# Antibody Fv variants against head-closure protein

The target is head-closure protein: MNLVENITEQYDQVISLEFSRGLVQLNLIYSEVVGMWRMNVTFTRADSNEPERPINGVKLALSTTHFQHRNWPFDFAVVDTTGTGVDPYAANDFAIGRCELYFVTPKEMILIRGVDVR

The starting Fv, numbered sequentially along each chain: VH: QVQLQQSGPRLVRPSQTLSLTCAISGDSINNLLAFWSWIRQSPSRGLEWLGRTNVILGNLNDYAVSVKSRITVNPDTSRNQFTLQLNSVTPEDTALYYCARPGRPNIFYGPYYFDYWGQGTLVTVSS VL: QSALTQPASVSGSPGQSITISCTGTSSNKFGYFPVNWYQQHPDKAPKVLLYENTKRPSGVSSRFSGSKSGNTASLTISGLQAEDQADYHCSSRVGPRIYVFGGGTKLTVL

All binding outcomes here are computed from predicted structures, and neither is measured.

## Heavy CDR3 and neighboring loops

The variant heavy L60Y + heavy F108V + light P34L is predicted to bind worse than the starting design. Originally, heavy L60 contacts target M1 and Y102, heavy F108 meets target T64 and I112, and light P34 touches target T82. The variant cannot be placed reliably, so the cause is unresolved.

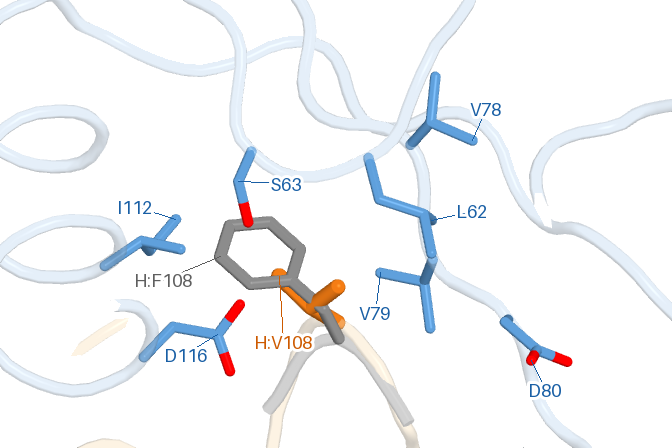
Heavy F108V, with the old side chain gray and the new one orange, near target L62, S63, D80 and I112 in blue. The close-ups each come from a single predicted structure, whose polar contacts are dashed; some don't hold up in repeat predictions, and the text doesn't count them.

Heavy I107F is predicted to strengthen binding and becomes the parent sequence, the baseline for subsequent mutations. Isoleucine reaches only target I112, whereas phenylalanine also reaches target M1 and V79. The larger ring probably fills this hydrophobic patch better, outweighing a lost salt bridge between light R93 and target E100.

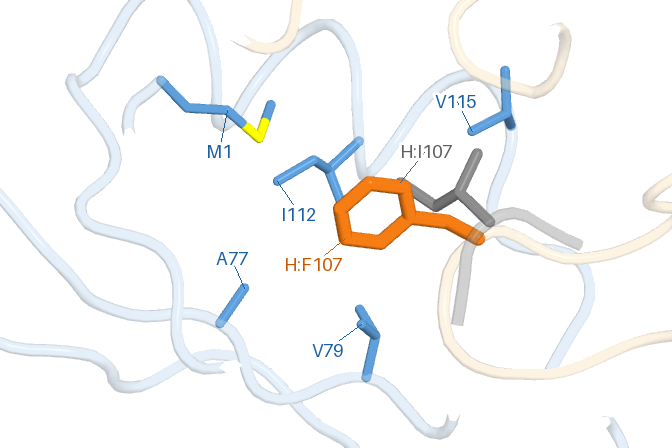
Heavy I107F among target M1, A77, V79 and I112.

Heavy N106D + Y112Q gives a large predicted loss. In the parent sequence, heavy N106 lies against target R118 and heavy Y112 grazes target T81. No dependable model of the new complex emerges, though repulsion between the added aspartate and target D116 is one possibility.

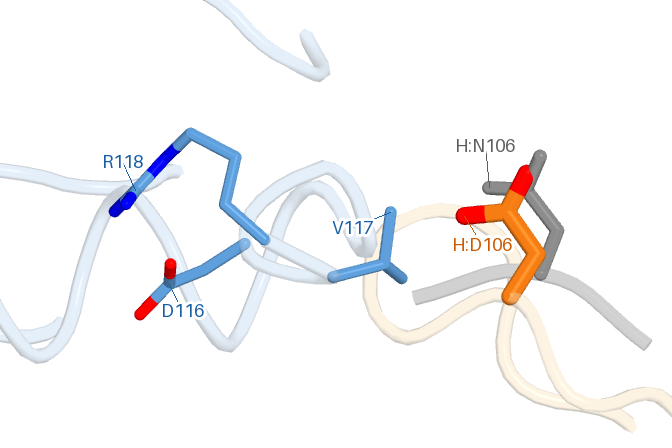
Heavy N106D beside target D116, V117 and R118.

Heavy I56F leaves predicted binding about the same and is not kept. Either residue at this CDR2 position contacts target L111 and forms a backbone hydrogen bond with target M1, so the ring adds no evident interaction.

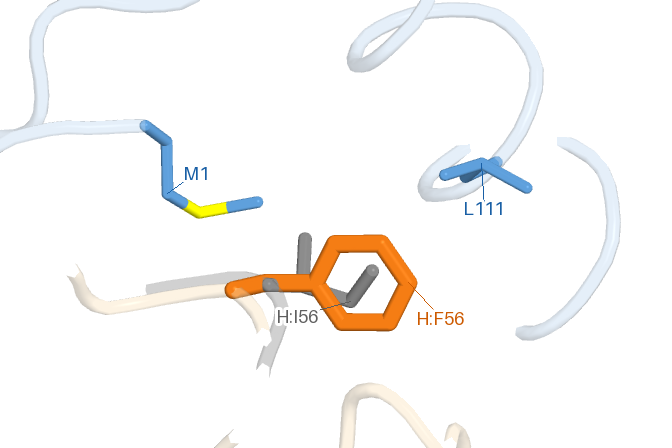
Heavy I56F with target M1 and L111.

Heavy P111S + light K29L is predicted to bind far better and becomes the parent sequence. Heavy S111 rests against target T82, where proline only brushed target G83. Light L29 gives target I96 a hydrophobic partner that lysine did not, and heavy R104 gains a hydrogen bond to the target D80 backbone. Either mutation could account for the result.

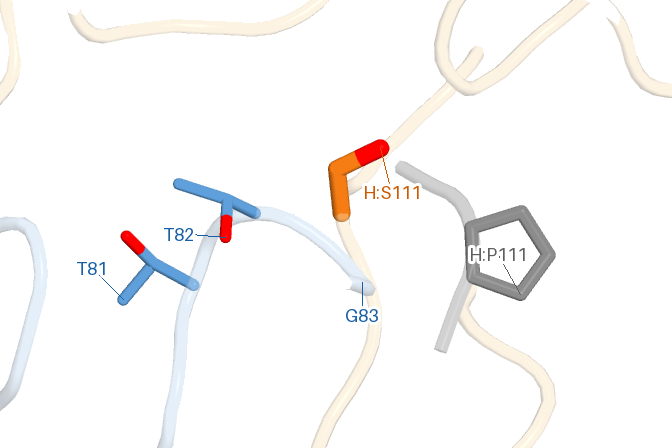
Heavy P111S alongside target T81, T82 and G83.

## The heavy CDR3 tip and its surroundings

With heavy L33Y + heavy F108R + light Y32L, predicted binding weakens sharply. Beforehand, heavy L33 touches target V115, light Y32 touches target I96, and heavy F108 nestles among target L62, S63, T64, I112 and D116. Burying a charge at that last site may be costly, but the variant's placement is too uncertain to tell.

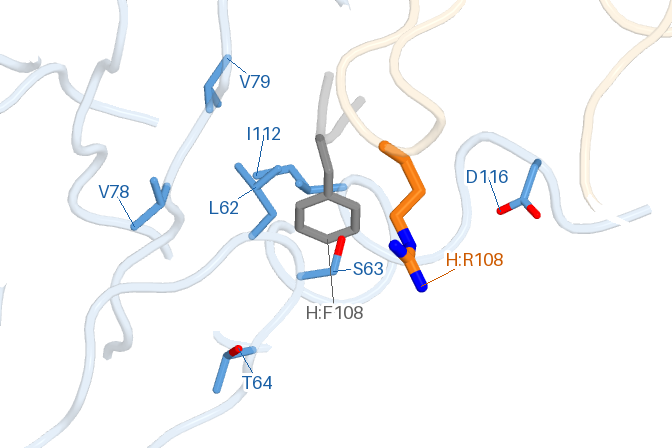
Heavy F108R among target L62, S63, I112 and D116.

Heavy N106G + Y109R is predicted to bind worse. Both positions lose contact with target R118. Glycine merely skims target V117, while arginine keeps target G85 but trades target D80 for G83. Heavy R104 also loses its bond to target D80, suggesting a looser fit along this stretch.

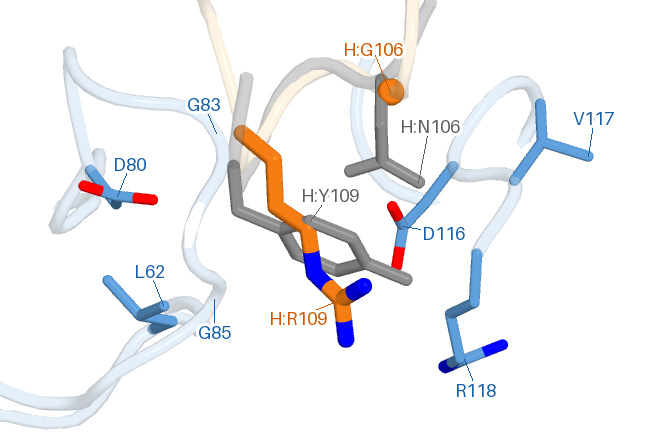
Heavy N106G + Y109R near target D80, G83, G85 and R118.

For heavy N106E + heavy F107W + light R93S, the predicted loss is large, and no reliable binding mode appears. Tryptophan may crowd the patch that heavy F107 occupies, and glutamate may repel target D116. Serine also removes the light R93 side chain that hydrogen-bonds to target T81 and G97. These effects cannot be separated.

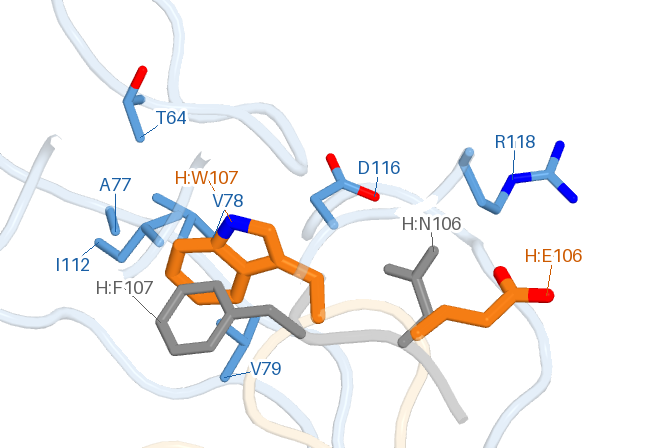
Heavy N106E + F107W, overlaid on the earlier pose, near target A77, V79, I112 and D116.

Heavy L60G + heavy R104H + light F33M makes little difference to predicted binding, and the parent sequence stays. Heavy G60 gives up target L3 and Y102, heavy H104 drops the bond to target D80, and light M33 moves from target T82 and G97 to I96. The old contacts may be dispensable, or offset by new ones such as a hydrogen bond from heavy G58 to target N2.

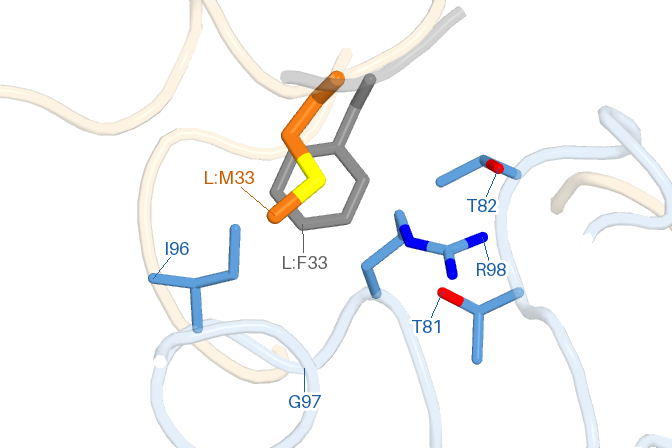
Light F33M near target T82, I96 and G97.

Heavy F107Y + Y109F is predicted to weaken binding greatly. The two positions roughly exchange surroundings: heavy Y107 moves to target G83, T84, G85 and R118, while heavy F109 moves to target M1, V79 and Y102. The hydrophobic patch may favor a ring without a hydroxyl, drawing the loop into a poorer arrangement.

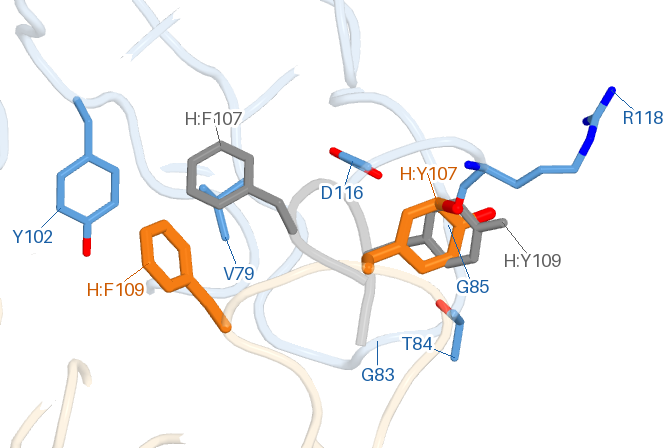
Heavy F107Y + Y109F with target V79, G85, Y102 and R118.

Heavy I56V + F107Y + F108I is predicted to bind far worse. Heavy V56 and Y107 make no stable contact with the target. Heavy I108 touches target V79 and I112 but lacks phenylalanine's broad packing and its backbone bond to target D80, so the loop tip appears displaced.

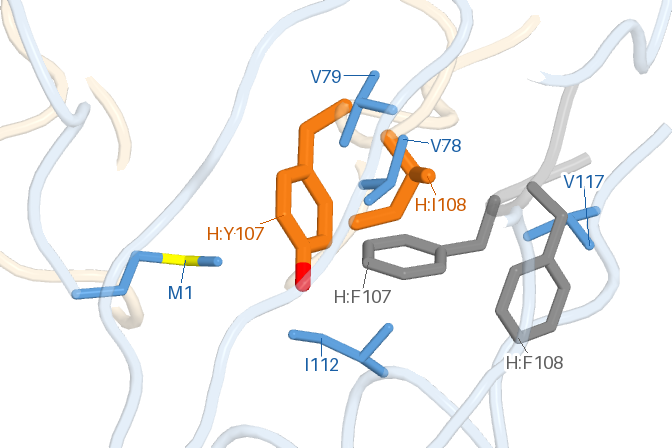
Heavy F107Y + F108I near target M1, V79 and I112, with the old binder overlaid on the new pose.

Heavy I56F + N106R + Y109S yields a predicted gain and becomes the parent sequence. Heavy R106 replaces a contact with target R118 by a salt bridge to target D116. Heavy S109 hydrogen-bonds to target D80 and the target G85 backbone, where tyrosine only packed. Heavy F56 keeps the same contacts and was neutral alone, making the polar mutations the likelier contributors.

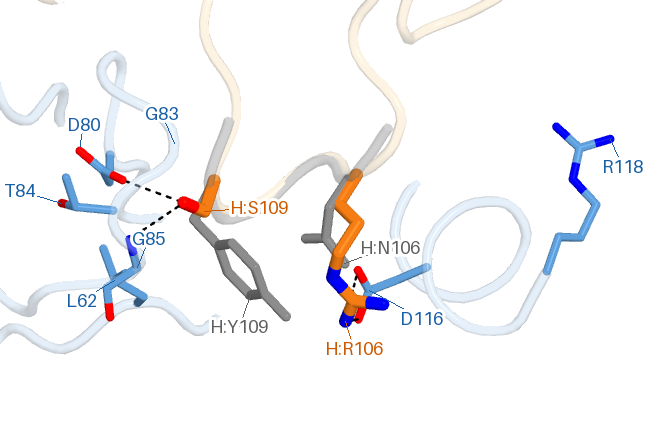
Heavy N106R + Y109S near target D80, G85, D116 and R118.

## The CDR1 loops and adjoining positions

Heavy L32I + light L29P is predicted to weaken binding. Heavy I32 exchanges target V115 for E108, and light P29 loses leucine's contact with target I96. Light R93 also loses its hydrogen bonds to target T81 and G97, which may mean that proline unsettles the light-chain side of the interface.

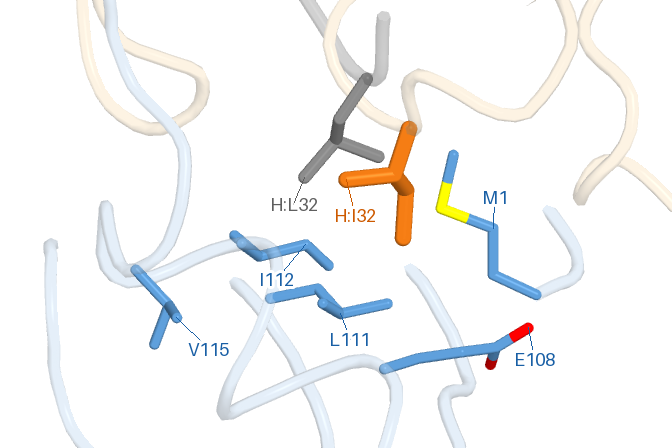
Heavy L32I beside target E108, L111, I112 and V115.

Heavy P102E + light Y32S + light T54S is predicted to bind better and is carried forward. Neither heavy 102 nor light 54 steadily contacts the target, before or after. Light S32 only grazes target T82 and I96, whereas tyrosine packed against the latter. Heavy R104 regains its bond to target D80, but the contacts do not clearly explain the gain.

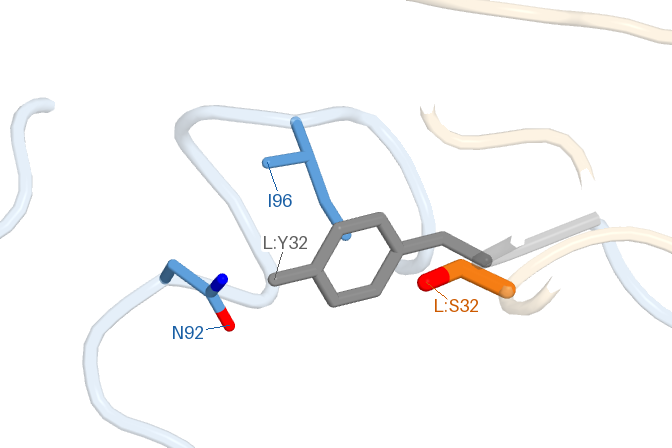
Light Y32S near target N92 and I96.

Heavy L33I + F108H + S109Y brings a predicted loss. Heavy I33 still touches target V115. Heavy H108 hydrogen-bonds to target S63 and D116 but gives up packing against target A77, I112 and R113, while heavy Y109 lacks serine's bonds to target D80 and G85. Either CDR3 mutation could plausibly be responsible.

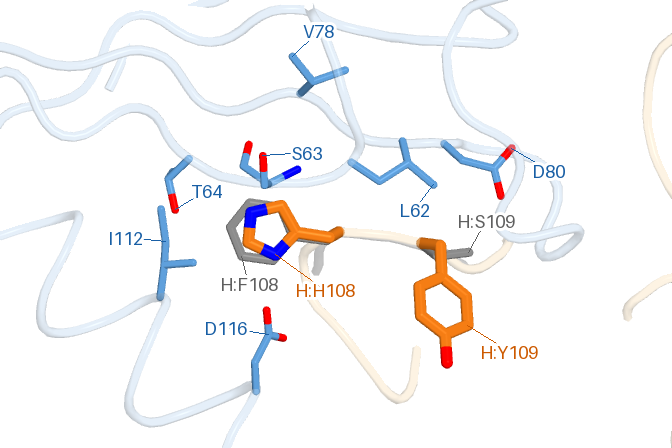
Heavy F108H + S109Y among target S63, D80, I112 and D116.

With light S32T + P96I, predicted binding is essentially unchanged, and the parent sequence is retained. Light T32 contacts target R98 instead of brushing target T82 and I96. Light I96 meets target I96 just as proline did.

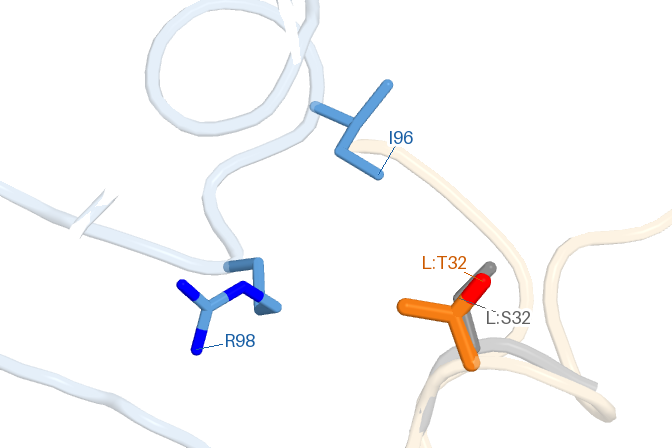
Light S32T beside target I96 and R98.

## The whole interface

The best design carries heavy I56F + P102E + N106R + I107F + Y109S + P111S and light K29L + Y32S + T54S. It is predicted to bind far better than the start, with a confidently modelled interface.

Its sequence is: VH: QVQLQQSGPRLVRPSQTLSLTCAISGDSINNLLAFWSWIRQSPSRGLEWLGRTNVFLGNLNDYAVSVKSRITVNPDTSRNQFTLQLNSVTPEDTALYYCAREGRPRFFSGSYYFDYWGQGTLVTVSS VL: QSALTQPASVSGSPGQSITISCTGTSSNLFGSFPVNWYQQHPDKAPKVLLYENSKRPSGVSSRFSGSKSGNTASLTISGLQAEDQADYHCSSRVGPRIYVFGGGTKLTVL

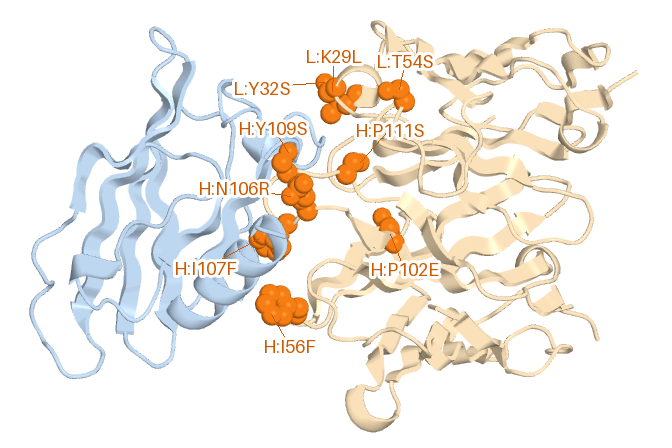
The final complex, with the target pale blue, the binder pale orange and side chains that differ from the start as orange spheres.

The predictions favor a heavy CDR3 tip with two phenylalanines. Heavy F107 covers target M1, V79 and I112, and is the only gain isolated by a single mutation. Heavy F108 lies among target S63, A77, I112 and R113 while its backbone pairs with target D80. Polar residues suit the flanks: arginine at heavy 106 near target D116, serine at heavy 109 bonding to target D80 and G85, and serine at heavy 111 against target T82.

Around this center, the models favor hydrophobic side chains at heavy 32, 33 and 56, facing target M1, I112 and V115. They also favor leucine at light 29 against target I96, and arginine at light 93 bonding to target T81 and G97.

The predictions argue against replacing heavy F108, and against tyrosine or tryptophan at heavy 107, acidic residues at heavy 106, bulky residues at heavy 109 and proline at light 29. Each of these cautions is inferred from variants that combine several mutations.